# Changing a minibinder against a ribosomal protein acetyltransferase

The target was the [ribosomal protein bS18]-alanine N-acetyltransferase from Burkholderiaceae, an enzyme that acetylates the amino terminus of bS18. The site lay across several strands, a helix and nearby loops, where nonpolar and aromatic side chains mingled with charged ones.

Target sequence: MSAEWSTPRTWSLSELNLQPMRLIDVPKVAAIESLLYEFPWTAGNFSDSINAGYRATVLIDPNHILLGYSVLMLAVDEAHLLNVSVARQHQGRGYGSHLIQHMLDSAKAAHMERMYLEVRPSNPRAAELYQRFGFNQIAVRKGYYPAHAGAREDALVMERPL

The binder was a 92-residue miniprotein that met the target through its first and third helices.

Starting sequence: DDILERMLEPQLNRIRLYMLRVGDDADELEEEFRAEAERIYEEFLERIEEVDESDGSEEEKEERKQEIHIEALQEMHQSLNELLLRRKERRR

Predicted complex (target, then binder):
């Protein structure tokens, strides 16, 4: 069987399915994660998140293709956006924004007062996207992230009211 | 040890974020959490050992170990929730 090259179709957001991430989804999620980041979450990190009761979500197209995923932790009256990712070949189509909005809606429905996240200073596109969703930087965590050649990179801590 | 680190890391990250937002009682929070986490982890290990020593198929044992792992992770999360809630109530 020969593979045919095609550009992935862009779906309207109303055609997509947001559903709970299941343990059976984790191998595929972890595979995508490993292709996106120099320091990816492990399969264990995703499975532990599900098992801890965090709100882990997958974004699926009508052909059951995994487009992206997110992990949201609710803690007392605060929500924490721990991971939001879109498979590389599906980026640039509004799917990340869709996942972020879903997380905000979920946290608001759960009566959380605010949402927090961490982002690398070396990822200004993500920081700008979060700012458009109303997040503002409130602190810096020194050396939070691993970096190239054994170095460390700070994390920008961002916050938004719900 | 890897299991313990995986169990602790998410909650320790929450504590570090708490320190950045609220300030100076994070050392006490971390100390209190670690005491609870050690108790939870010791119970986890005892329950795993009991499953290992029990009668049952390997499949049944693995299912029971997974349940025990889930309960420990949830208990650590809830333990820190309680500590944070008490601190929030004191500040308001």

All structures and binding outcomes described here were computed, and none was measured. Each trial made one change to the parent, meaning the best design up to that point.

## 1. Arginine 6 to phenylalanine

Scoring the change of arginine 6 to phenylalanine suggested poorer binding. In the parent, this first-helix arginine formed a salt bridge with the target's Asp48, which a neutral ring cannot do. The variant could not be placed reliably on the target, so loss of that charge pair was only a plausible explanation. The parent was kept.

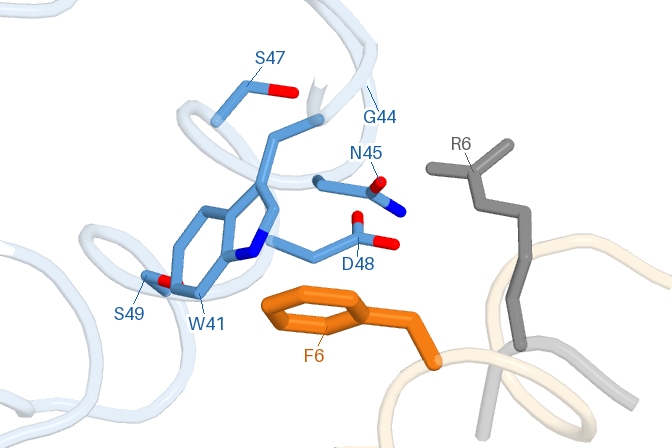
Arginine 6 (gray) to phenylalanine (orange), with target residues including Trp41, Asn45 and Asp48 in blue. Only one of the repeated predictions is pictured each time, with dashes for its possible hydrogen bonds; a bond that most other predictions lack is treated as absent in the text.

## 2. Asparagine 81 to glycine

Changing asparagine 81 to glycine was predicted to render the binder far less potent. Asn81, on the third helix, had rested against the target's Val76, but the variant gave no trustworthy bound structure for comparison. Glycine removes the side chain and tends to destabilize helices, and either effect might have contributed. The change was dropped.

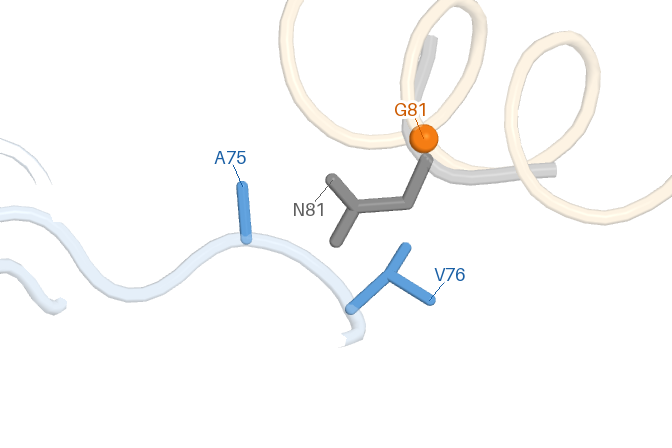
Asparagine 81 to glycine, beside target Ala75 and Val76.

## 3. Leucine 17 to isoleucine

According to the model, binding moved upward after the change of leucine 17 to isoleucine. Both side chains reached from the first helix to the target's strand residues His80 and Tyr116, so their own contacts did not explain the gain. Nearby, however, binder Asn13 gained a hydrogen bond to target Arg141, and binder Leu20 met target Val157. Isoleucine branches closer to the backbone and may have seated the helix differently. This variant became the parent.

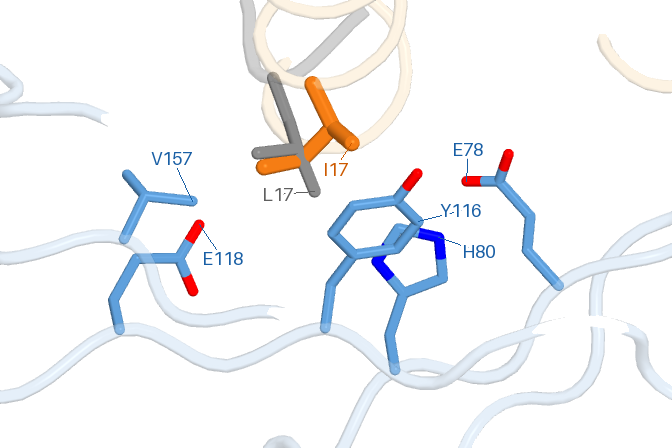
Leucine 17 to isoleucine, near target His80, Tyr116 and Val157.

## 4. Arginine 6 to phenylalanine, with Ile17

For the arginine 6 to phenylalanine variant of the new parent, predicted binding was far worse. Arg6 had lain against target Gly44 and paired with target Asp48. Again the variant's position on the target was uncertain, leaving the missing positive charge as a likely but unconfirmed cause. Arg6 stayed.

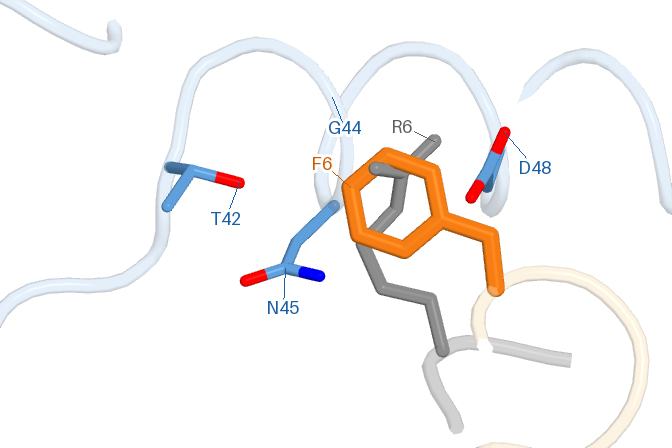
Arginine 6 to phenylalanine, near target Gly44, Asn45 and Asp48.

## 5. Arginine 14 to leucine

The model indicated that changing arginine 14 to leucine greatly strengthened the interface. On the first helix, Arg14 had touched target Met73 and Ala75 without forming a salt bridge. Leu14 kept the contact with Met73 and also nestled against target Glu78 and Tyr116. A compact nonpolar side chain probably suited this surface because it filled the space without burying an unpaired charge.

Elsewhere, binder Arg6 gained a hydrogen bond to the backbone of target Gly44, and binder Arg21 met target Arg114. Binder Ile17 replaced Leu20 against target Val157, while binder His77 lost contact with target Ala75. The new parent carried both Leu14 and Ile17.

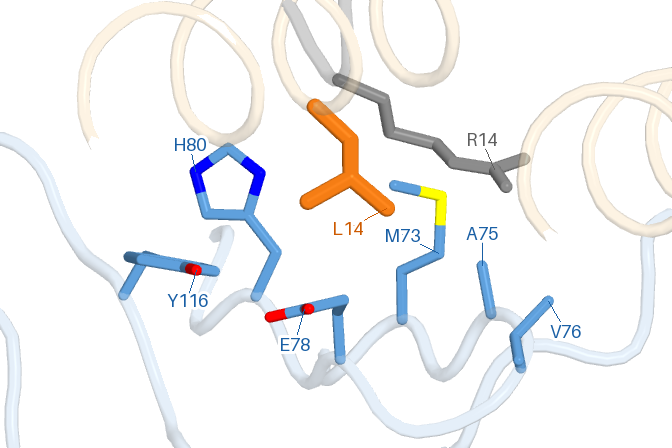
Arginine 14 to leucine, among target Met73, Ala75, Glu78 and Tyr116.

## 6. Arginine 6 to phenylalanine, with Leu14 and Ile17

Here arginine 6 to phenylalanine was examined again, and predicted binding was diminished. The ring lay against target Trp41 and Asn45, giving up the salt bridge to target Asp48 and the hydrogen bond to the Gly44 backbone. Binder Met7, Pro10 and Gln11 gained packing contacts, while Leu20, Arg21 and Gln74 lost some. The new packing apparently could not replace arginine's polar bonds, and the parent was retained.

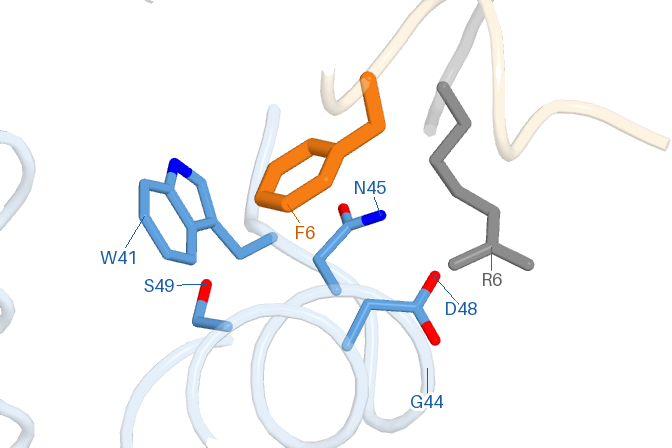
Arginine 6 to phenylalanine, beside target Trp41, Gly44, Asn45 and Asp48.

## 7. Aspartate 1 to glycine

Scoring aspartate 1 to glycine suggested essentially unchanged binding. This position lay in a loop at the binder's amino terminus, where neither residue made lasting contact with the target. The change was not carried forward.

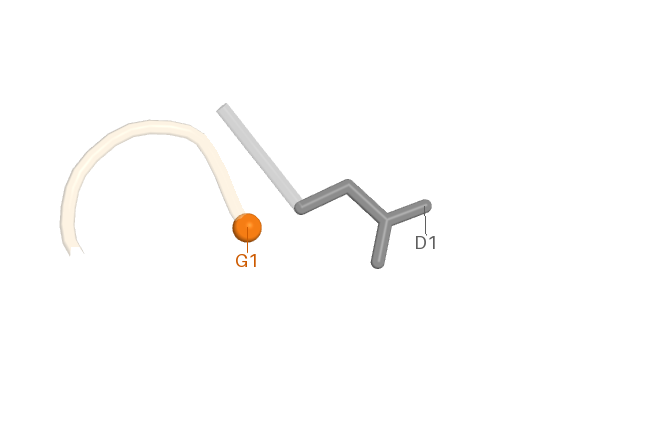
Aspartate 1 to glycine, with no target residue near enough to show.

## 8. Arginine 21 to leucine

Changing arginine 21 to leucine was expected to leave the binder far less potent than the parent. From the first helix, Arg21 had formed a salt bridge with target Glu78 and a hydrogen bond with target Tyr116. Leucine touched target Tyr116 and Ile138 but could make neither bond. Those bonds seemed to outweigh any repulsion between arginine and the target's nearby Arg114. Arg21 was kept.

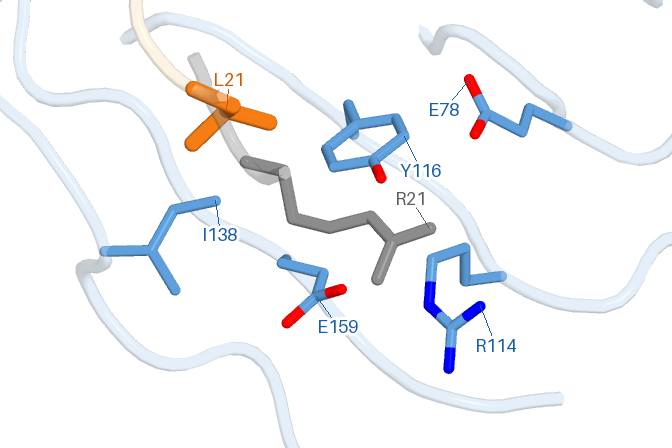
Arginine 21 to leucine, near target Glu78, Arg114, Tyr116 and Ile138.

## 9. Leucine 14 to serine

In the model, binding moved sharply downward after the change of leucine 14 to serine. Serine touched and hydrogen-bonded to target His80 but gave up leucine's packing against target Met73, Glu78 and Tyr116. Together with the earlier comparison to arginine, this suggested that the position needed nonpolar bulk as well as freedom from charge. Leu14 remained.

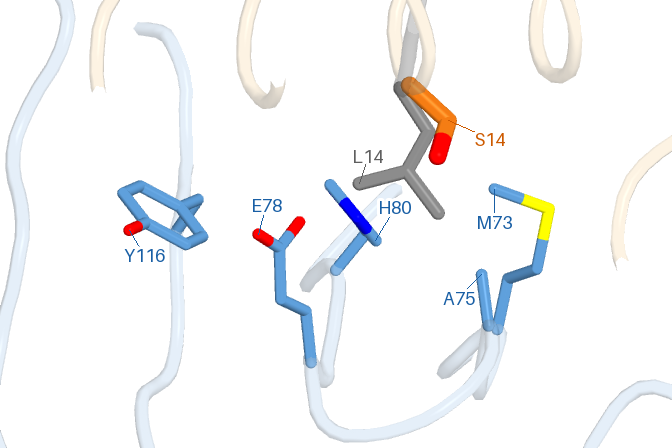
Leucine 14 to serine, among target Met73, Glu78, His80 and Tyr116.

## 10. Arginine 6 to asparagine

For the arginine 6 to asparagine variant, computed binding was far worse. Arginine had engaged Gly44, Asn45 and Asp48 on the target's helix, whereas asparagine only grazed Asn45. Polarity alone appeared insufficient: like phenylalanine, asparagine lacked the combination of reach and positive charge. The change was discarded.

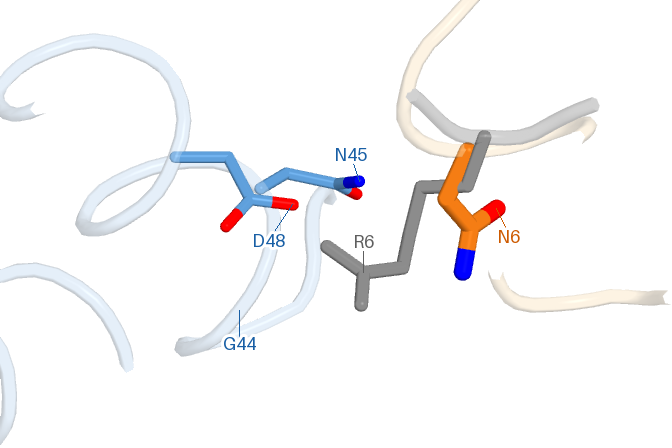
Arginine 6 to asparagine, beside target Gly44, Asn45 and Asp48.

## 11. Glutamine 74 to lysine

The model indicated that changing glutamine 74 to lysine left the interface about as strong as before. Gln74, on the third helix, had hydrogen-bonded to the backbone of target Asn51 and leaned on target Ala52. Lysine merely brushed both, which suggested that those contacts contributed little on balance. The parent kept Gln74.

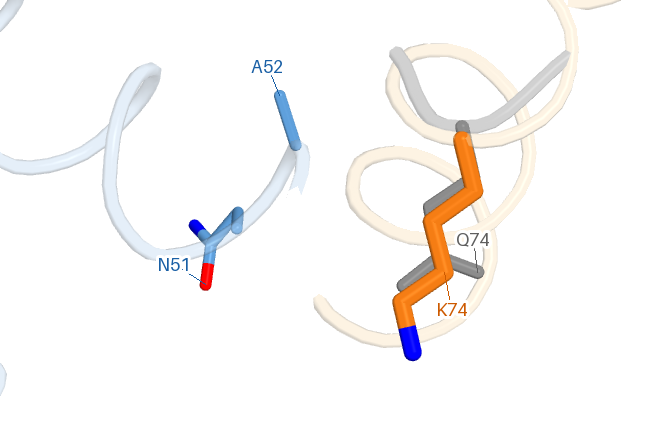
Glutamine 74 to lysine, beside target Asn51 and Ala52.

## 12. Arginine 21 to histidine

This trial examined arginine 21 to histidine, which diminished predicted binding. Histidine stayed against target Arg114 and Tyr116 and formed hydrogen bonds to target Arg114 and Glu159. It lost the salt bridge to target Glu78 and the hydrogen bond to Tyr116. Its new bonds may explain why it fared less badly than leucine, but it was not adopted.

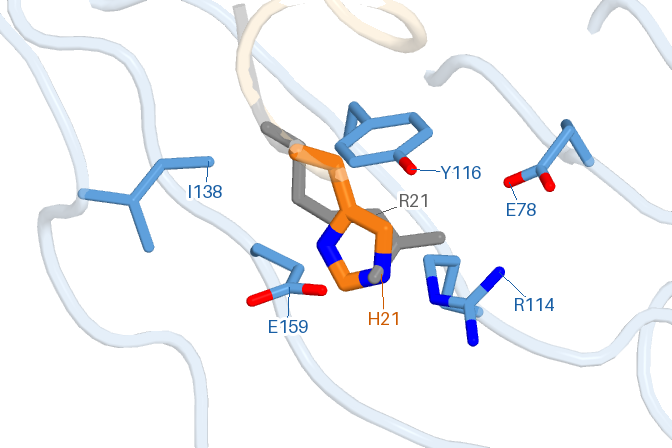
Arginine 21 to histidine, near target Glu78, Arg114, Tyr116 and Glu159.

## 13. Asparagine 13 to tryptophan

Scoring asparagine 13 to tryptophan suggested much poorer binding. Asn13, on the first helix, had hydrogen-bonded to target Arg141 and Tyr144. Tryptophan instead spread across target His80, Glu118, Arg141 and Val157, with a hydrogen bond to Glu118. Although binder Lys88 gained packing, Arg6, Leu20 and Arg21 each lost an interaction, so the large ring may have nudged the first helix out of place. Asn13 was retained.

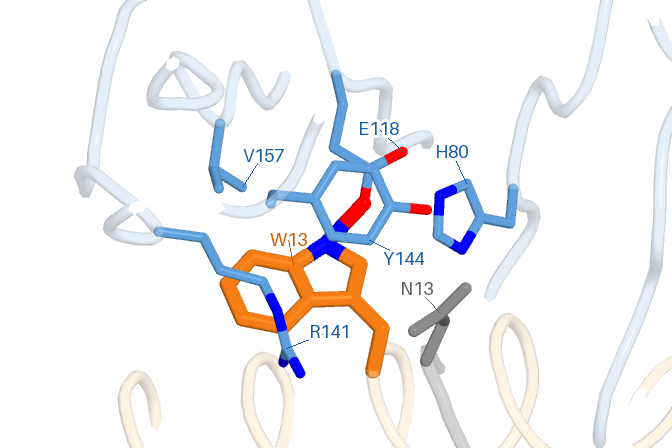
Asparagine 13 to tryptophan, among target His80, Glu118, Arg141 and Tyr144.

## 14. Asparagine 81 to valine

Changing asparagine 81 to valine was predicted to make the binder far less potent. In this parent, Asn81 both rested on target Val76 and hydrogen-bonded to its backbone. Valine made only glancing contact with target Ala75 and Val76, and binder Leu14, Leu80 and Lys88 also lost packing. Like glycine, valine lacks a hydrogen-bonding side chain and is not favored in helices, which could account for both results. The parent stood.

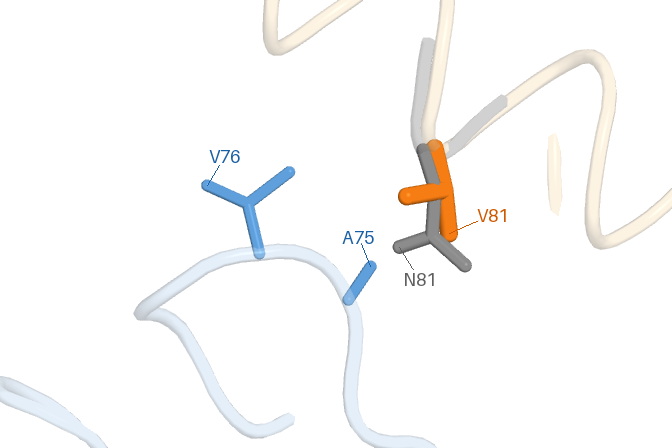
Asparagine 81 to valine, beside target Ala75 and Val76.

## 15. Arginine 21 to glutamate

Modelled binding fell steeply after the change of arginine 21 to glutamate. Glutamate touched target Tyr116 and Ile138, as leucine had, and likewise lost arginine's salt bridge and hydrogen bond. Reversing the charge removed the like-charge pairing with target Arg114 but created another with target Glu159, probably adding to the cost. The change was rejected.

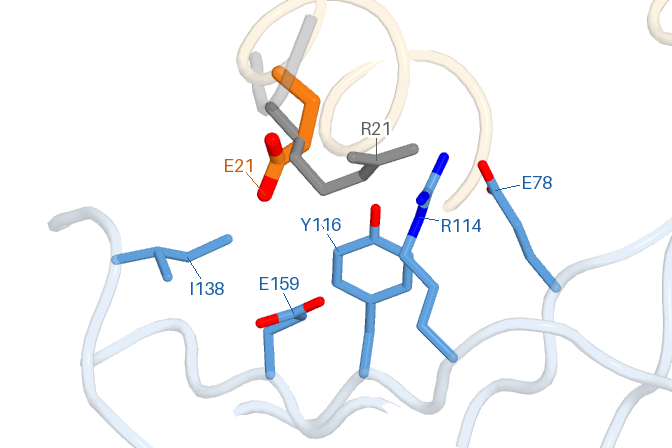
Arginine 21 to glutamate, near target Glu78, Arg114, Tyr116 and Glu159.

## The resulting design

The best design came from trial 5 and combined leucine 17 to isoleucine with arginine 14 to leucine. It was predicted to bind far better than the starting design, and its interface was modelled with confidence.

Final sequence: DDILERMLEPQLNLIRIYMLRVGDDADELEEEFRAEAERIYEEFLERIEEVDESDGSEEEKEERKQEIHIEALQEMHQSLNELLLRRKERRR

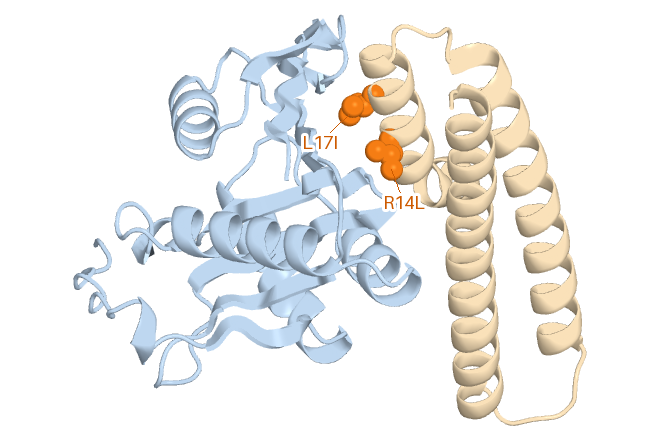
The final complex, with the target pale blue, the binder pale orange, and the changed side chains Leu14 and Ile17 as orange spheres.

## What this target wants from a binder

On the binder's first helix, the predictions favored a nonpolar center flanked by specific polar bonds. Leucine suited position 14, against target Met73 and Tyr116, and isoleucine suited position 17, against target Tyr116 and Val157. Long, positively charged arginines were preferred at positions 6 and 21, reaching target Asp48 and Glu78 respectively. Position 13 favored a small amide that bonded to target Arg141 and Tyr144.

On the third helix, the predictions favored asparagine at position 81, bonded to the backbone of target Val76. Binder Leu73 and His77 added packing, and Lys88 paired with target Asp77 and Glu78, although these three positions were not varied. Positions 1 and 74 each tolerated the one change tried.

The predictions argued against replacing Arg6 or Arg21 with neutral residues, reversing the charge at position 21, placing arginine or serine at position 14, crowding position 13 with tryptophan, and putting glycine or valine at position 81.